Mutations in a minibinder against the carrier domain of DdaD

The target is the carrier domain of the dapdiamide synthesis protein DdaD from Enterobacter agglomerans.

Target sequence: ESISATEHQIKNLWQKILRQPSLSPDAHFFASGGDSMAAMTLLVELKKVTPQDVSLGDIFKYPTIRKMAAWLDASS

Starting binder sequence: DDYKKEIAKTAIDEIRKLLDEMRENGNIDDDTYDELEELYREAEEMEEEEENPEEIFQILSAALDLILRIILQ

All structures and binding outcomes described here come from computation, and none has been measured.

1. The T10D mutant is expected to be a much weaker binder than the starting design, which remains the baseline. Thr10, in the binder's first helix, packs against target Met40 and Val44. With aspartate there, the model cannot place the binder with confidence, so there are no new contacts to read. The likely problem is a charge pressed against two nonpolar side chains that cannot compensate it for losing water.

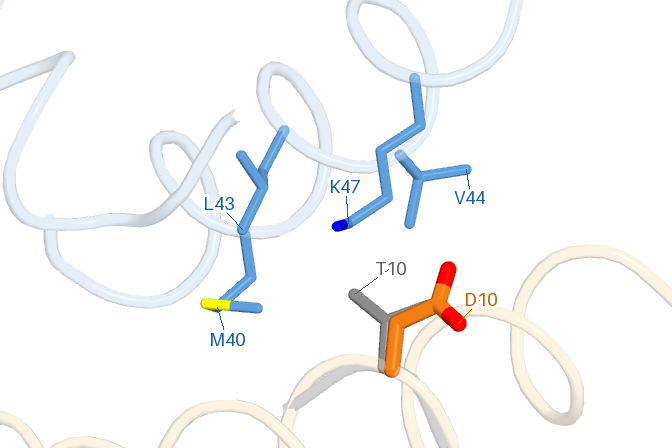
T10D laid onto the earlier design's pose near target Met40, Leu43, Val44 and Lys47, with the old side chain gray, the new one orange and target residues blue. These views use one predicted model apiece and draw its polar contacts as dashes; the text follows the consensus of the predictions, so the two can differ.

2. Y3F together with E14S is strongly disfavored by the calculation. In the first helix, binder Tyr3 packs on target Thr41 and Glu45 and hydrogen bonds to Glu45; phenylalanine, lacking the hydroxyl, touches Val44 instead. Binder Glu14 lies against target Met40, Leu43, Ser55 and Leu56 and hydrogen bonds to the Leu56 backbone. Serine keeps that bond but packs only on Leu56. Both mutations give something up, and the cost cannot be divided between them.

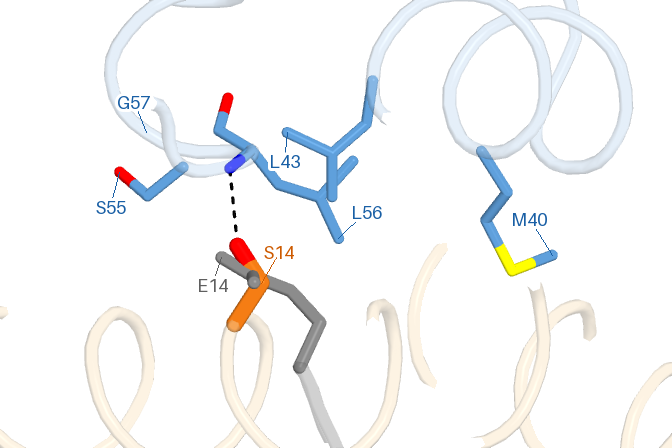
E14S with target Met40, Leu43, Ser55 and Leu56.

3. Combining E6Y and A11W gives a mutant expected to bind far more weakly. In the baseline's first helix, Glu6 packs on target Val44 and forms a salt bridge with Lys48, while Ala11 sits against target Met40. The mutant has no reliable docked position. Tyrosine cannot make the salt bridge, and tryptophan may not fit where a methyl group sat, but this pair alone cannot tell us which matters.

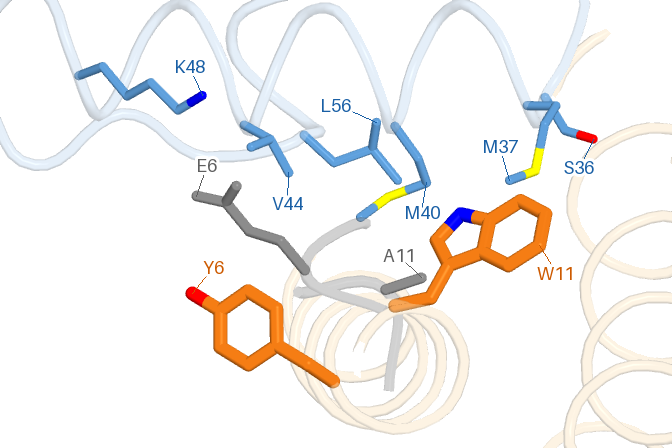
A11W and E6Y with target Met37, Met40, Val44 and Lys48.

4. The calculation disfavors S61F. Ser61, in the binder's third helix, packs against target Met37, and so does the phenylalanine. Elsewhere, binder Glu14 gains a salt bridge to target Lys47, and binder Tyr3 stops packing on target Glu45. The ring finds no new partner, and those distant changes suggest that its bulk shifts the way the binder sits.

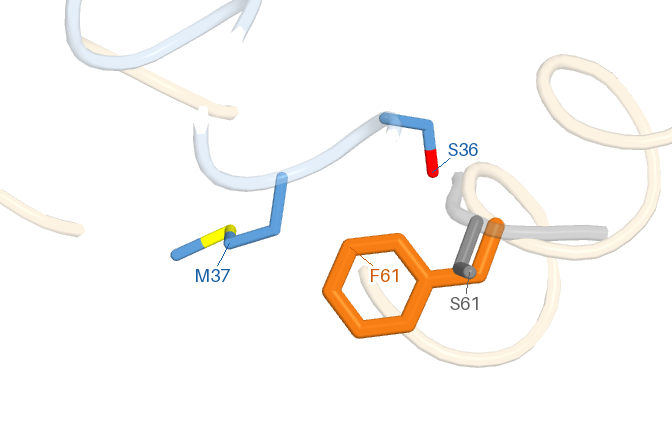
S61F beside target Ser36 and Met37.

5. With Y3W, the design is expected to be a weaker binder. Tryptophan makes no persistent contact with the target, so the tyrosine's packing on target Thr41 and Glu45 and its hydrogen bond are gone. Binder Leu68 picks up target Phe30, evidently without making up the difference. The site seems to suit a ring whose hydroxyl can reach the Glu45 carboxylate.

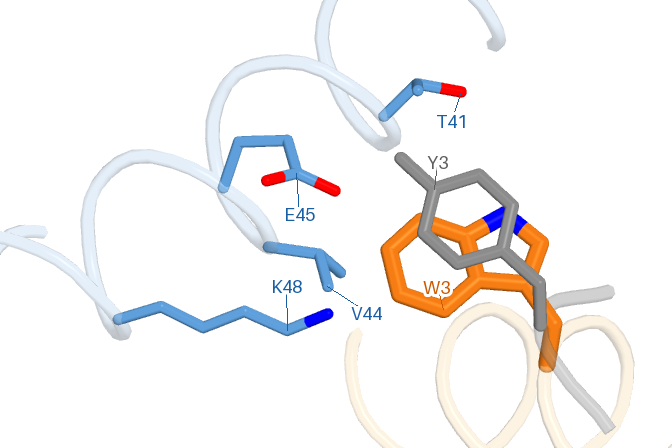
Y3W with target Thr41, Val44, Glu45 and Lys48.

6. E42K leaves predicted binding about where it was. The position is in the binder's second helix, and neither glutamate nor lysine makes steady contact with the target, which probably explains why a charge reversal passes unnoticed. The starting design is still the baseline.

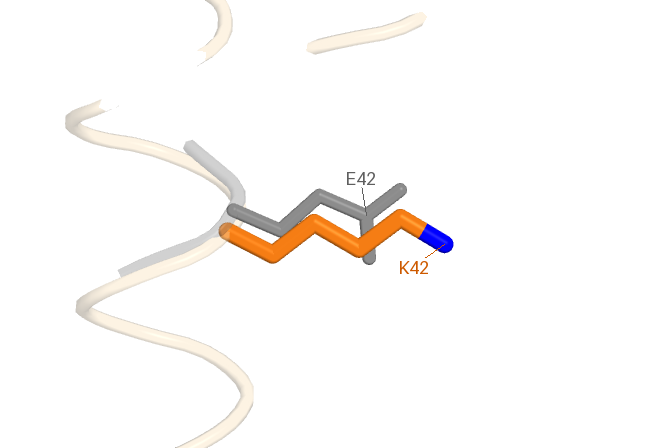
E42K, with no target residue near enough to be drawn.

7. The mutant carrying E14Q and F57L is expected to be a stronger binder, and it becomes the baseline. Binder Gln14 keeps the hydrogen bond to the backbone of target Leu56 and the packing on Leu43, Ser55 and Leu56, though it leaves Met40. Leu57, in the binder's third helix, packs on target Met37 as the phenylalanine did. Nearby, binder Ile7 gains target Met37 and Met40, binder Leu64 gains target Leu56, and binder Thr10 loses Met40. A neutral amide may be easier to bury than a carboxylate, and the smaller leucine may let the helices settle closer, but neither mutation is tested alone.

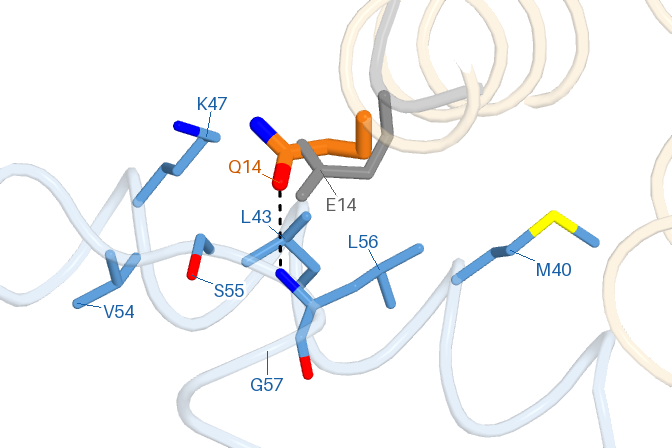
E14Q with target Met40, Leu43, Ser55 and Leu56.

8. I7L is disfavored by the calculation and is not kept. Ile7, in the binder's first helix, touches target Met37, Met40, Thr41 and Val44, whereas leucine reaches only Met40 and Val44. The surrounding contacts shuffle, and binder Leu64 loses target Leu56. Since the two side chains are isomers, shape is the likely cause: isoleucine branches next to the backbone and appears to fill this patch better.

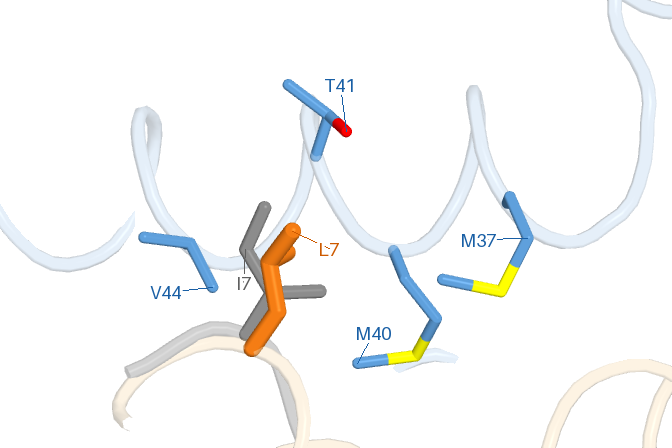
I7L among target Met37, Met40, Thr41 and Val44.

9. The calculation favors L68T, which is carried into the baseline. Leu68, in the binder's third helix, packs on target Phe30 and Phe60, and threonine holds on to both. The backbone of binder Ser61 gains a hydrogen bond to target Ser36, while binder Thr10 loses target Leu43. Perhaps the shorter side chain lets the helix approach Ser36 more closely while still presenting a methyl group to the aromatic rings.

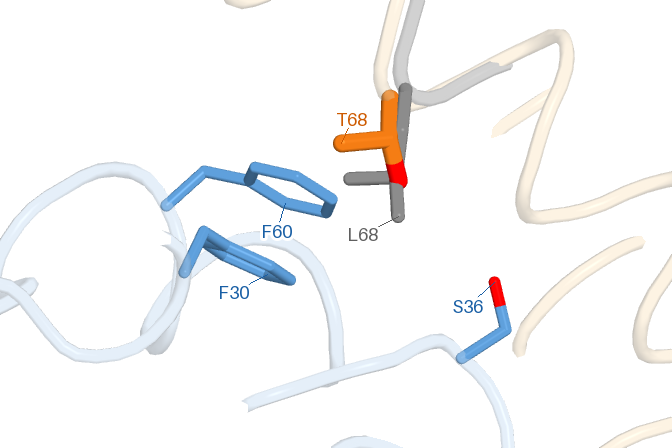
L68T with target Phe30, Ser36 and Phe60.

10. I7L, now made on the baseline containing Thr68, is again expected to give a weaker binder. Leucine once more keeps target Met40 and Val44 and gives up Met37 and Thr41. This time binder Tyr3 also comes off Thr41, and binder Glu6 loses its salt bridge to target Lys48. The same local loss on two backgrounds supports a real preference for isoleucine in the model.

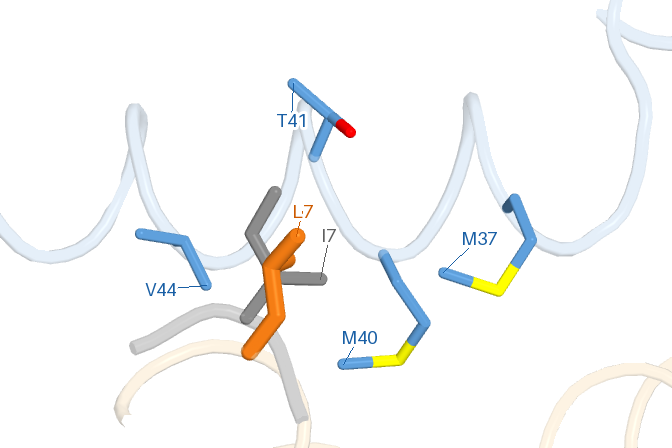
I7L on the Thr68 background, with target Met37, Met40, Thr41 and Val44.

11. D34N is neither favored nor disfavored by the calculation, and the baseline keeps aspartate. This residue of the binder's second helix has no lasting contact with the target in either form, so removing its charge leaves the interface little to respond to.

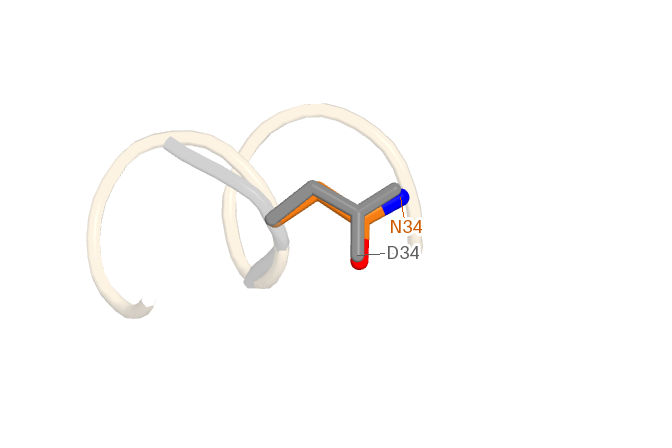
D34N, with no target residue within drawing range.

12. The pair L18K and L39I is expected to make a much weaker binder. Leu18, in the binder's first helix, packs on target Leu56, and lysine loses that contact. Position 39, in the second helix, stays clear of the target as either residue. Binder Lys17 gains a salt bridge to target Asp53, but binder Ile7 comes away from target Met37, Met40 and Val44. The lost hydrophobic packing is a plausible cause, though an effect of L39I on the binder's own fold cannot be excluded.

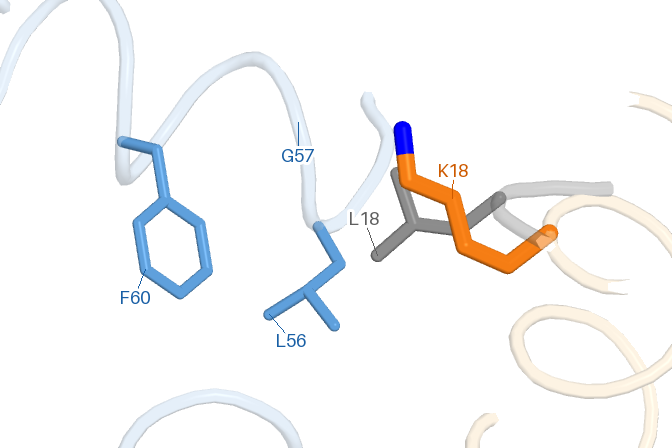
L18K beside target Leu56, Gly57 and Phe60.

13. I7L with D13E is heavily disfavored by the calculation. Binder Leu7 now retains only target Met40, and binder Leu57 and Leu60 lose target Met37 and Met40, respectively. Position 13, also in the first helix, makes no steady target contact as aspartate or glutamate. The direction agrees with I7L alone, but the contacts do not show how D13E might deepen the loss.

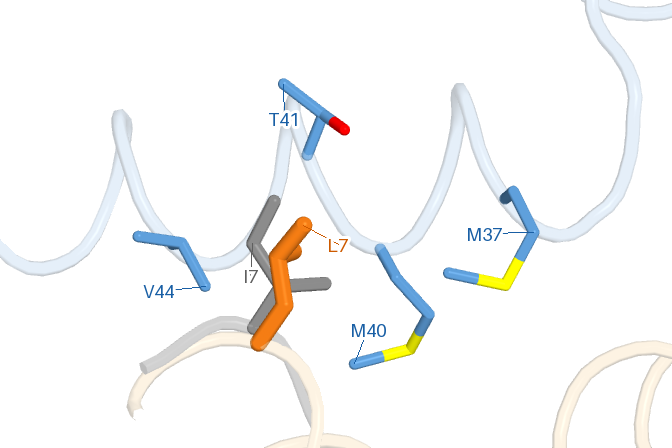
I7L in the double mutant, with target Met37, Met40, Thr41 and Val44.

14. A mutant with E6D and S61V is expected to bind about as well as the baseline, and is not adopted. The shorter binder Asp6 loses the salt bridge to target Lys48 and only grazes Val44. Binder Val61 packs on target Ser36 and Met37, in place of the backbone hydrogen bond to Ser36 seen with serine. Either both mutations are harmless, or a gain at one offsets a loss at the other.

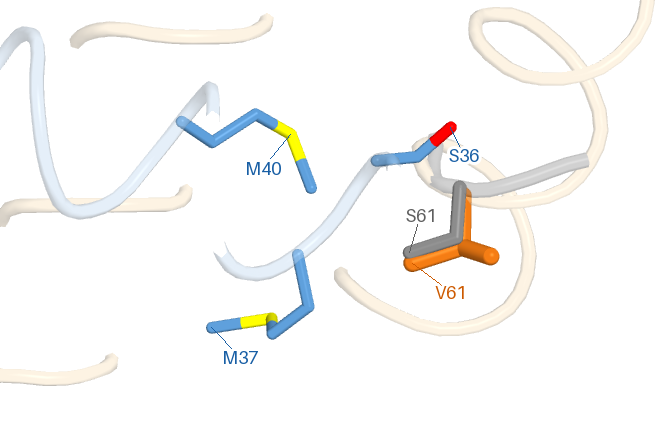
S61V with target Ser36, Met37 and Met40.

15. S61R is expected to yield a weaker binder. Arginine packs on target Met37, but the backbone hydrogen bond to Ser36 disappears, and binder Ile7 loses target Met37, Met40 and Val44. With phenylalanine also disfavored and valine tolerated in its double mutant, the simplest reading is that position 61 has room only for a small side chain.

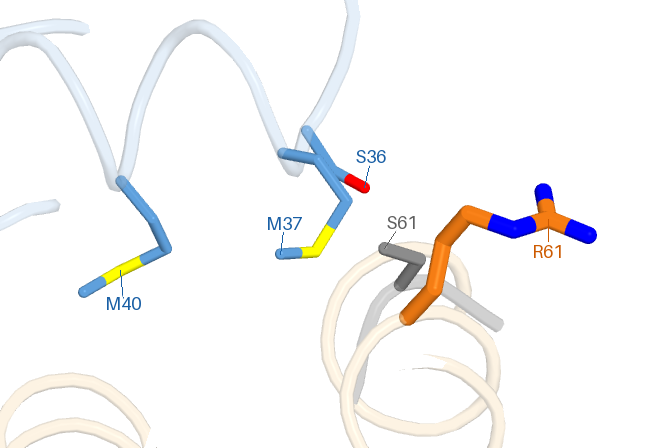
S61R with target Ser36, Met37 and Met40.

16. The calculation strongly disfavors D65E. Asp65, in the binder's third helix, hydrogen bonds to target Ser36 through both its backbone and its side chain. Glutamate keeps only the backbone bond. The charge is unchanged, so the extra methylene probably carries the carboxylate past the position that Ser36 requires.

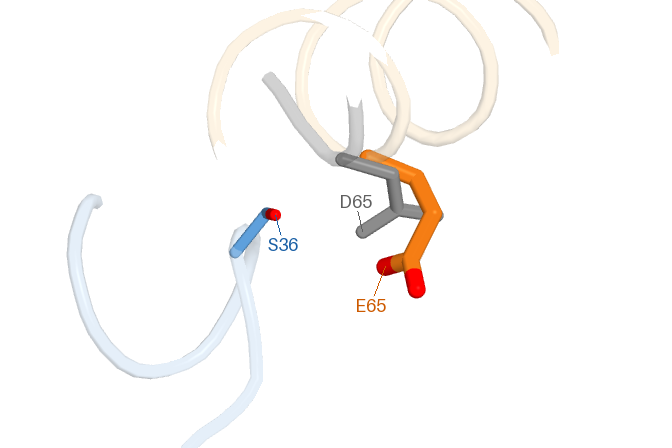
D65E beside target Ser36.

17. E6Y on its own makes no appreciable difference to predicted binding, and the baseline stands. Binder Tyr6 packs on target Val44 as glutamate did, without the salt bridge to Lys48. That bridge thus looks dispensable, at least when a ring covers Val44. The result also points to A11W as the likelier source of trouble in mutant 3, although that mutant was built on the starting design.

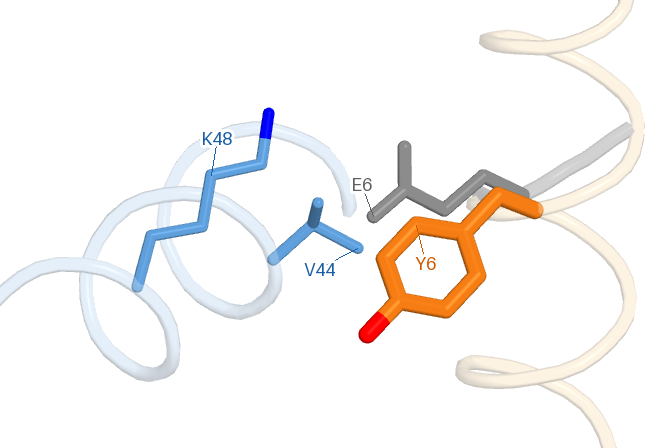
E6Y with target Val44 and Lys48.

The best design is the baseline from mutant 9, carrying E14Q, F57L and L68T. It is expected to be a much stronger binder than the starting design, and its interface is predicted with confidence.

Final binder sequence: DDYKKEIAKTAIDQIRKLLDEMRENGNIDDDTYDELEELYREAEEMEEEEENPEEILQILSAALDLITRIILQ

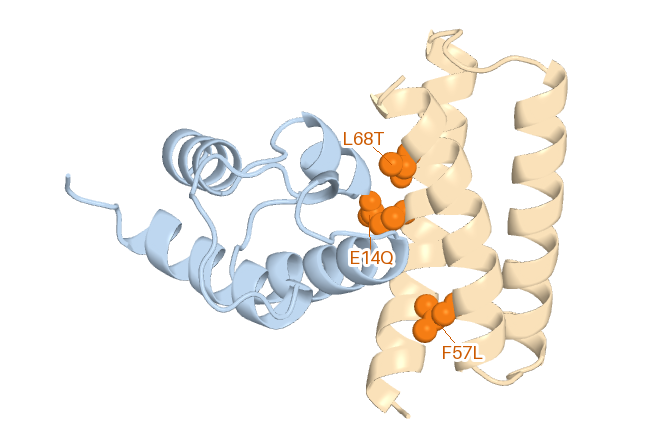
The final complex, with the target pale blue, the binder pale orange and the side chains that differ from the start as orange spheres.

The predictions favor a binder whose first and third helices fit closely over the target's nonpolar surface. Target Met37, Met40, Thr41 and Val44 prefer isoleucine to leucine at binder position 7. Beside it, the uncharged Thr10 and the small Ala11 are favored over the alternatives tried, while binder Leu57, Leu60 and Leu64 cover the methionines from the third helix. Target Leu56 is served by binder Leu18 and Leu64, and target Phe30 and Phe60 prefer a compact threonine to leucine at position 68, with binder Ile71 and Leu72 alongside.

The favored polar groups are those with the right reach: binder Tyr3 for target Glu45, binder Asp65 for target Ser36, and binder Gln14, introduced together with Leu57, for the backbone of target Leu56. Binder position 6 is forgiving, as are positions 34 and 42 away from the interface. The calculations argue against a negative charge at binder position 10, a large side chain at 61, tryptophan at 3 and lengthening Asp65. On the less direct evidence of double mutants, they also discourage bulk at 11 and lysine at 18.